The starting design is a helical minibinder of 79 residues, modelled against an HTH cro/C1-type domain-containing protein from Salinarimonas. All structures and binding outcomes here come from computation, and none has been measured.

Target sequence: MTLKELLGSNVRAARNARGWSQALLAEKAGMAVNSVGRMERGEMGLSFKRIDAVANALDVEPAALFAVEPPVTPTPEKARLLHRIQVLLHRMSEEELLRLMRVVKAVET

Starting design: SFERFLRRFAPQYAGNPEFRRPFLVIIAIYRRYRAKGYSPEEALDKIFLDVAESRHEMGEEERRLVRIPLRIFRRAVLS

Predicted structure:
């Protein structure tokens, strides 16, 4: 996997996690939709300005877009659970997320 | 820390937040190449080639914001 392909894969994954279309990401990042598509397919050269714009739109650090992929994919069951949790988290208000954090912390003890 | 790193290796740029994000990206890429078995020098050479290959995607100021942290990082790693 090339560096450009890694970046594209991570951008697509982060966009999908938020439930956004490529067009919505492009709007938030101030980029053409075609440029987002090329970036996600690993067809765009590295532009730190564009990387920064996409990272800001996705609310992640730019360095996270170059994180090494996990060596093992989750089981299909775990993947489904993670997806469901992600969807629920995206629907929560900040207040609800704070309550969730308190519950999770209490269960950990 | 990034600030301690700049003070040691490039004090003229200490306190310049504009380099923090490009620098952290360069470190992440470096770690990827090192994990693939490249030596420190080979990993840095690969990064220089990646940036050079992308020069047409970047304006002059953007190239400066990438090139300076990359040069600083290379000096620190190979020193």
């Amino acid at each position: 996997m090339t560096l450009k392909e890694l970046l594209g894969s991570n951008v697509r994954a982060a966009r999908n996690a938020r439930g956004w279309s490529q067009a919505l990401l492009a709007e938030k990042a101030g980029m053409a939709v075609n440029s987002v598509g090329r970036m996600e397919r690993g067809e765009m050269g590295l532009s730190f300005k564009r990387i920064d714009a996409v990272a800001n739109a996705l609310d992640v650090e730019p360095a996270a877009l170059f994180a090494v992929e996990p060596p093992v994919t989750p089981t299909p069951e775990k993947a489904r659970l993670l997806h469901r949790i992600q969807v629920l988290l995206h629907r929560m208000s900040e207040e609800e997320l704070l309550r969730l954090m308190r519950v999770v912390k209490a269960v950990e003890t | 820390s990034f600030e301690r790193f700049l003070r040691r290796f490039a004090p003229q740029y200490a306190g310049n937040p504009e380099f923090r994000r490009p620098f952290l990206v360069i470190i992440a890429i470096y770690r990827r190449y090192r994990a693939k078995g490249y030596s420190p020098e080979e990993a840095l050479d690969k990064i220089f080639l990646d940036v050079a290959e992308s020069r047409h995607e970047m304006g002059e100021e953007e190239r400066r914001l990438v090139r300076i942290p990359l040069r600083i990082f290379r000096r620190a790693v190979l020193s």

The binder lays helix 2 across a hydrophobic patch made of the target's Leu3, Leu6, Phe48, Pro62, Ala63 and Phe66, while its Arg20 and Arg21 form salt bridges with target Glu61 and Asp52. The loop after binder helix 3 runs along the target's Gly45 to Ser47, and helix 4 meets target Phe48 and Lys49. This design is the running best to begin with, and each mutant is made from the running best and compared with it.

## Glu62Val

Glu62, in binder helix 4, hydrogen bonds to the target's Ser47 and the backbone of Phe48 and Lys49, and packs against those last two. Swapping it for valine is expected to reduce affinity. The mutant has no reliable pose. A carboxylate suits exposed backbone NH groups at the start of a helix, and valine probably leaves them without a partner.

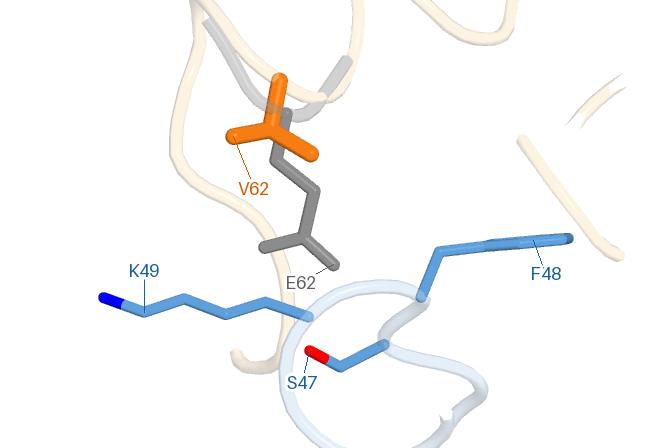
Glu62Val beside target Ser47, Phe48 and Lys49, with the old side chain gray, the new one orange and target residues blue. Only one of the repeated predictions is pictured each time, with dashes for its possible hydrogen bonds; some don't hold up in repeat predictions, and the text doesn't count them.

## Glu53Tyr

Binder loop residue Glu53 makes no consistent contact with the target. With tyrosine there, the mutant comes out behind in the prediction. Its placement is uncertain, and no lost contact explains the result.

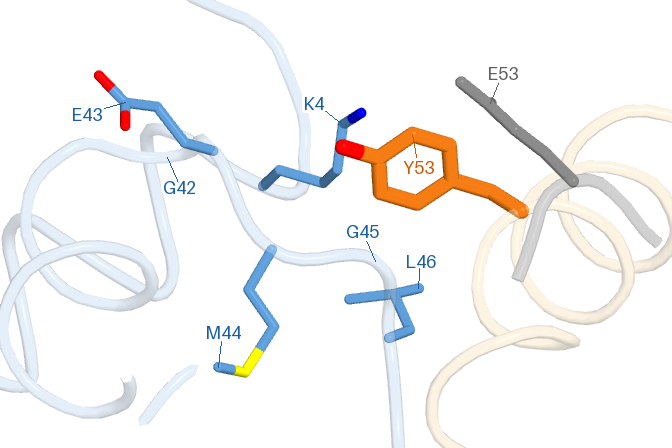
Glu53Tyr overlaid on the earlier pose, near target Lys4 and Gly42 to Leu46.

## Ser54Thr

Ser54, in the same loop, rests against target Gly45 and Leu46 and hydrogen bonds to the Leu46 backbone. The threonine mutant is predicted to bind more weakly, and no convincing pose emerges. Threonine keeps the hydroxyl, but its extra methyl may not fit so close to the target's main chain.

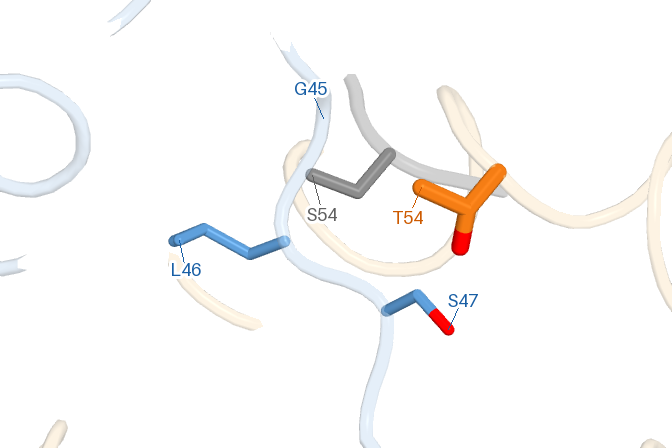
Ser54Thr with target Gly45, Leu46 and Ser47.

## Ala28Leu

On binder helix 2, Ala28 just grazes target Ala63 and Phe66. The swap to leucine is expected to reduce affinity. The complex cannot be modelled with confidence, possibly because there is too little room here for a larger side chain.

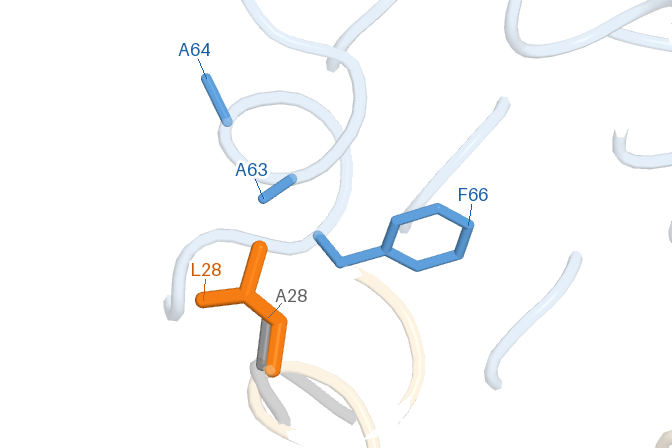
Ala28Leu overlaid on the earlier pose, by target Ala63, Ala64 and Phe66.

## Leu24Glu

Leu24, a turn earlier on that helix, only brushes target Ala63. Glutamate here comes out behind in the prediction, with no dependable pose. A negative charge near the hydrophobic patch and the target's Glu61 could be unwelcome.

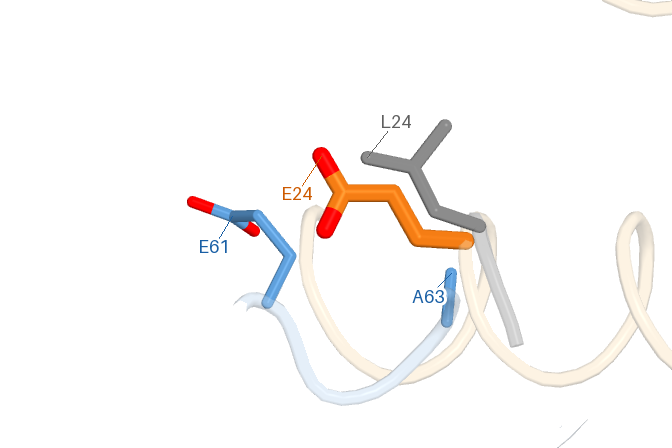
Leu24Glu overlaid on the earlier pose, by target Glu61 and Ala63.

## Arg32Phe

Arg32, on binder helix 2, packs against target Leu6 and hydrogen bonds to the Met1 backbone. The phenylalanine mutant is predicted to bind far more tightly and becomes the running best.

The ring settles against target Thr2, Leu3 and Leu6. Binder Lys36 takes over hydrogen bonding to the Met1 backbone, and binder Glu57 gains a hydrogen bond to the Gly45 backbone. An aromatic ring likely covers these leucines better than a flexible, charged arginine does.

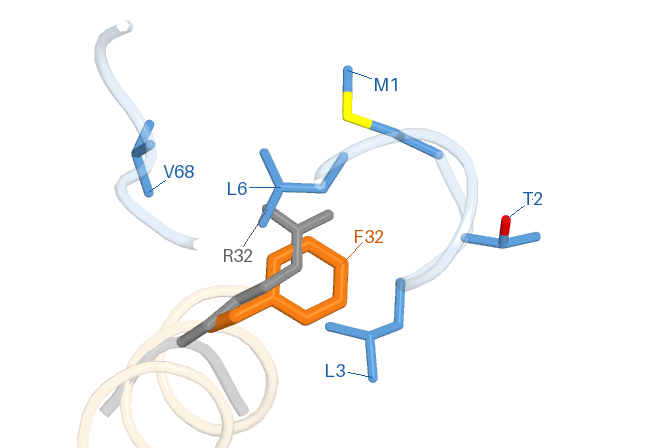
Arg32Phe among target Met1, Thr2, Leu3, Leu6 and Val68.

## Glu57Leu

In the binder loop, Glu57 packs against target Gly45, hydrogen bonds to its backbone and forms a salt bridge with Arg50. Leucine leaves predicted affinity about the same, and the swap is not kept. Only the Gly45 packing survives, so the polar contacts seem to add little net benefit in this design.

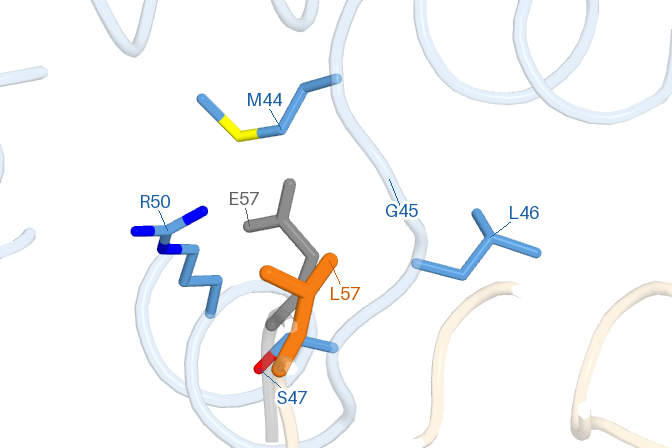
Glu57Leu with target Met44 to Ser47 and Arg50.

## Pro22Trp

Pro22, early in binder helix 2, makes only a glancing contact with target Phe48 in the running best. Tryptophan is expected to enhance affinity, and this swap is carried forward.

The indole packs against target Phe48, Asp52 and Pro62. Binder Val51 and Met58 also reach Phe48, while Val25 leaves it and the salt bridge from binder Arg20 to target Glu61 disappears. Burying more surface around Phe48 probably outweighs those losses.

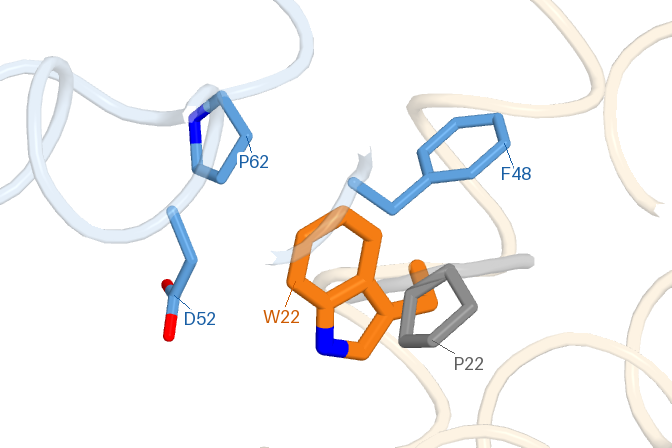
Pro22Trp with target Phe48, Asp52 and Pro62.

## Val25Ser

Val25, in the middle of binder helix 2, sits against target Pro62, Ala63 and Phe66. The serine mutant comes out ahead in the prediction and is the new running best.

The binder shifts, bringing Ser25 against target Phe48 and Phe66. Binder Arg21 now packs against Asp52 but loses its hydrogen bond to Asn56, Trp22 moves its packing from Asp52 to Lys49, and Glu18 comes near the like-charged Asp52. A polar residue is an odd match for two phenylalanines, so the benefit may lie in its small size letting the helix reseat.

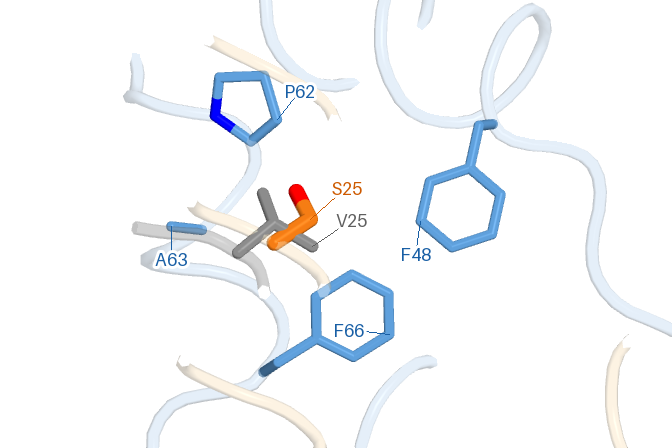
Val25Ser with target Phe48, Pro62, Ala63 and Phe66.

## Ile26Val

Binder Ile26, next along the helix, packs against target Phe48. Trimming it to valine is expected to reduce affinity sharply. Valine makes no lasting target contact, the pose moves, and binder Trp22 loses a hydrogen bond to Asp52. Isoleucine's extra carbon appears necessary to reach the ring.

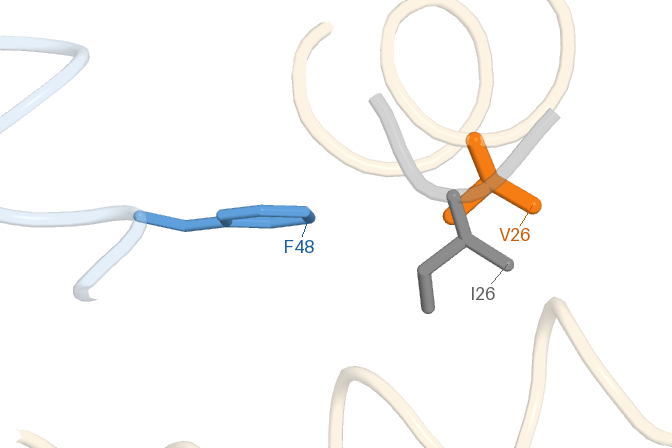
Ile26Val beside target Phe48.

## Ser54Gly

Binder Ser54 still packs against target Gly45 and Leu46 and hydrogen bonds to the Leu46 backbone. With glycine, the design is predicted to bind more weakly.

Glycine hardly touches either residue. Binder Met58 lets go of Leu46 and Phe48, and Glu57 trades its Gly45 hydrogen bond for a salt bridge with Arg50. Together with the threonine result, this suggests the site needs a hydroxyl with little added bulk.

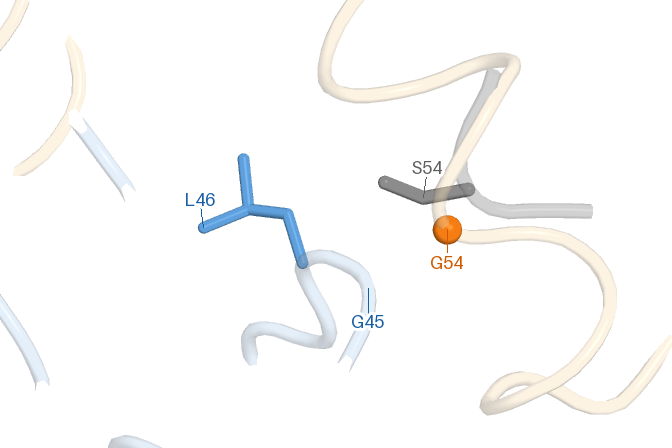
Ser54Gly with target Gly45 and Leu46.

## Glu57Leu with Trp22 and Ser25

In the current running best, binder Glu57 packs against target Met44 and Gly45 and hydrogen bonds to the Gly45 backbone. The leucine mutant comes out far behind in the prediction.

Leucine keeps only the Gly45 packing, and the binder moves, separating its Arg21 from Asp52 and its Trp22 from Lys49. The same swap was neutral earlier, so the reseated binder may lean more on this loop contact. Tolerance at a position can change as the rest of a design changes.

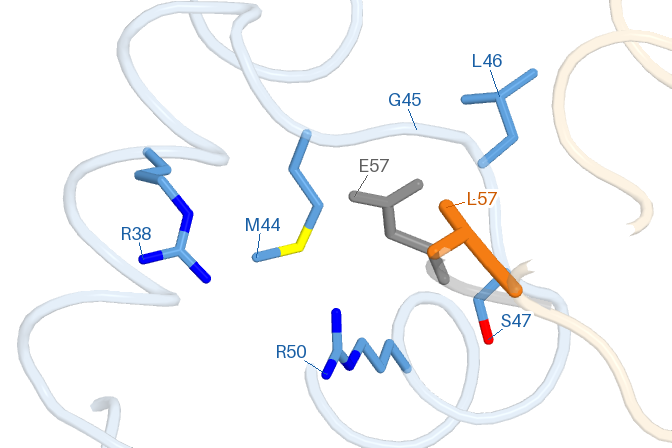
Glu57Leu with target Arg38, Met44 to Ser47 and Arg50.

## Phe9Tyr

Phe9, in binder helix 1, has no regular contact with the target. The swap to tyrosine makes no real difference in the prediction and is not kept. Tyrosine also stays clear of the interface, which likely explains the indifference.

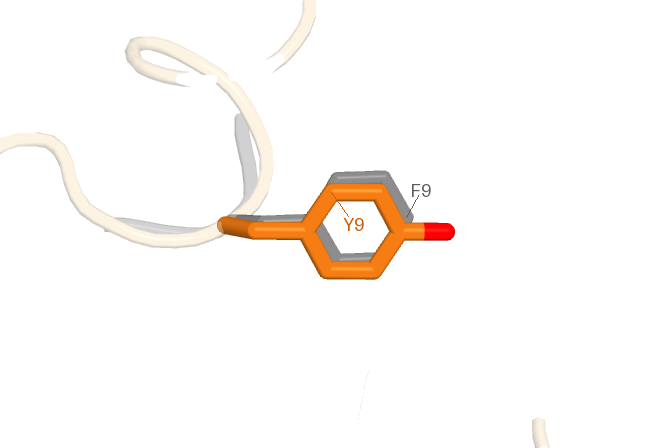
Phe9Tyr, with no target residue near enough to draw.

## Asp45Arg

Asp45, on binder helix 3, likewise lacks a stable target contact. Arginine here is expected to reduce affinity. It finds no partner either, yet the pose changes, pulling binder Ile26 off Phe48 and Met58 off Leu46. The charge reversal may act indirectly, but the contacts do not show how.

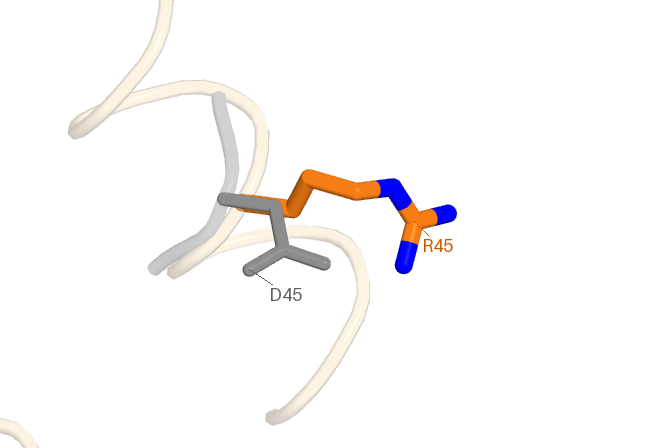
Asp45Arg with the old binder overlaid on the new pose and no target residue near enough to draw.

## Ala35Ser

Ala35, late in binder helix 2, does not consistently touch the target. The serine mutant comes out level in the prediction, so the running best stands. Serine just skims target Val68, probably too lightly to matter.

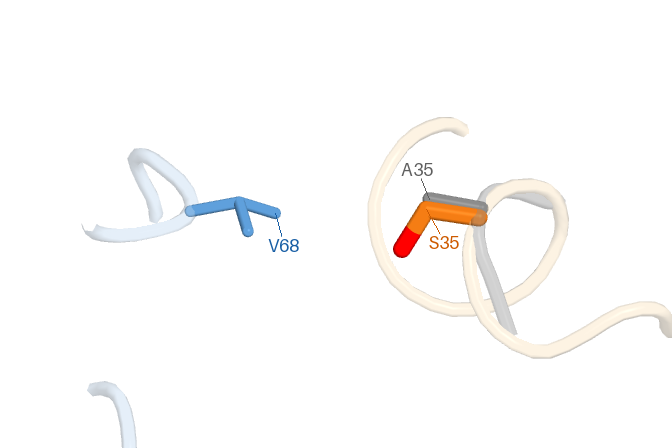
Ala35Ser near target Val68, with the old binder overlaid on the new pose.

## Asp50Pro

On binder helix 3, Asp50 lightly touches target Leu3 and Leu46. With proline, the design is predicted to bind much more weakly.

Proline does pack against Leu46 and Phe48, but the binder is displaced, and its Trp22 loses both the Lys49 contact and the Asp52 hydrogen bond. Proline lacks a backbone NH and may distort the helix that leads into the binding loop.

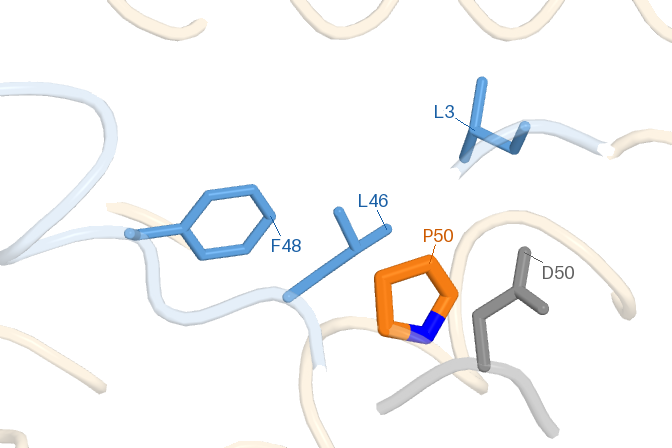
Asp50Pro with target Leu3, Leu46 and Phe48.

## Ile26Asp

Here binder Ile26, which rests against target Phe48, is swapped for aspartate. The mutant comes out well behind in the prediction. Aspartate holds no target contact, and the binder shifts. As with valine, losing the packing against Phe48 is the likely cause, and a charge beside that ring may add to the cost.

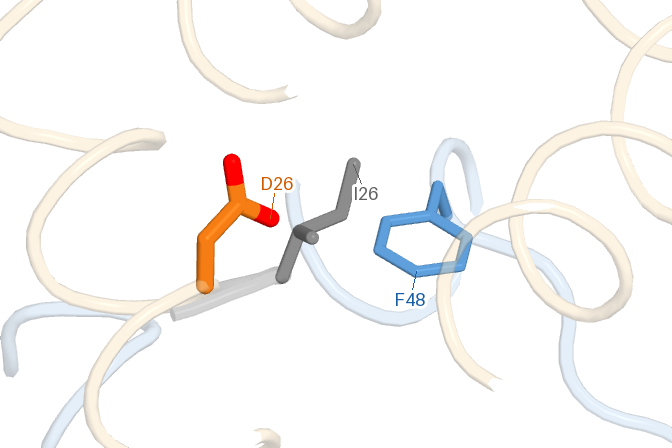
Ile26Asp beside target Phe48.

## Tyr33Arg

Tyr33, on binder helix 2, packs against target Leu3. Arginine is expected to reduce affinity greatly. It scarcely reaches Leu3, and as the pose moves, binder Met58 loses Phe48 and Trp22 loses Lys49. This again suggests that the surface around Leu3 prefers a ring to a charged chain.

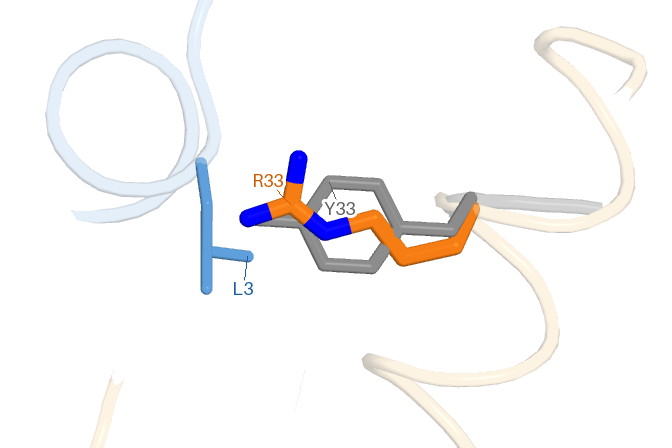
Tyr33Arg beside target Leu3.

## What this target wants

The best design overall carries Arg32Phe, Pro22Trp and Val25Ser. It is predicted to bind far more tightly than the start, with a confidently modelled interface.

Final design: SFERFLRRFAPQYAGNPEFRRWFLSIIAIYRFYRAKGYSPEEALDKIFLDVAESRHEMGEEERRLVRIPLRIFRRAVLS

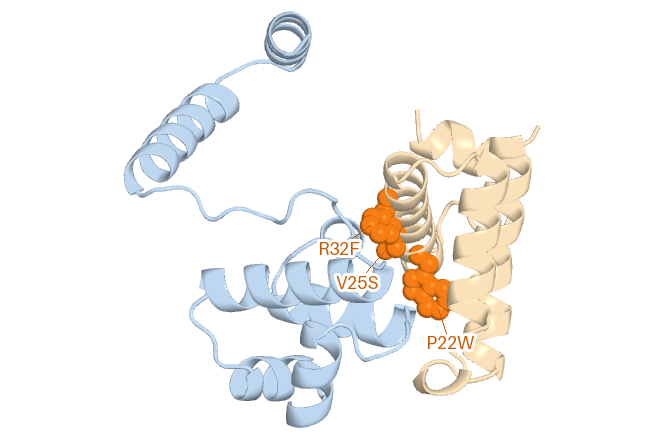
The final complex, with the target pale blue, the binder pale orange and the changed side chains as orange spheres.

The predictions favor hydrophobic cover over two target sites. Phe48 is surrounded by the binder's Trp22, Ile26, Ile29, Met58 and Val66, with a large ring favored at 22 and isoleucine's full reach at 26. The area around target Leu3 and Leu6 suits aromatic residues at binder positions 32 and 33. Between these sites, facing target Phe66 and Ala63, small side chains are preferred: serine at 25 and alanine at 28.

The predictions also favor keeping the polar contacts to the target's backbone: binder Ser54 to Leu46, Glu62 to Phe48 and Lys49, and, in the final design, Glu57 to Gly45. At the rim, binder Arg21 and Glu18 pair with target Asp52 and Lys49, though neither position was varied.

The swaps to avoid, going by the predictions, are charges on the hydrophobic face (binder positions 24, 26, 32 and 33), extra bulk at 28, threonine or glycine at 54, and proline at 50. Even positions without target contacts need care, since tyrosine at 53 and arginine at 45 are both expected to reduce affinity.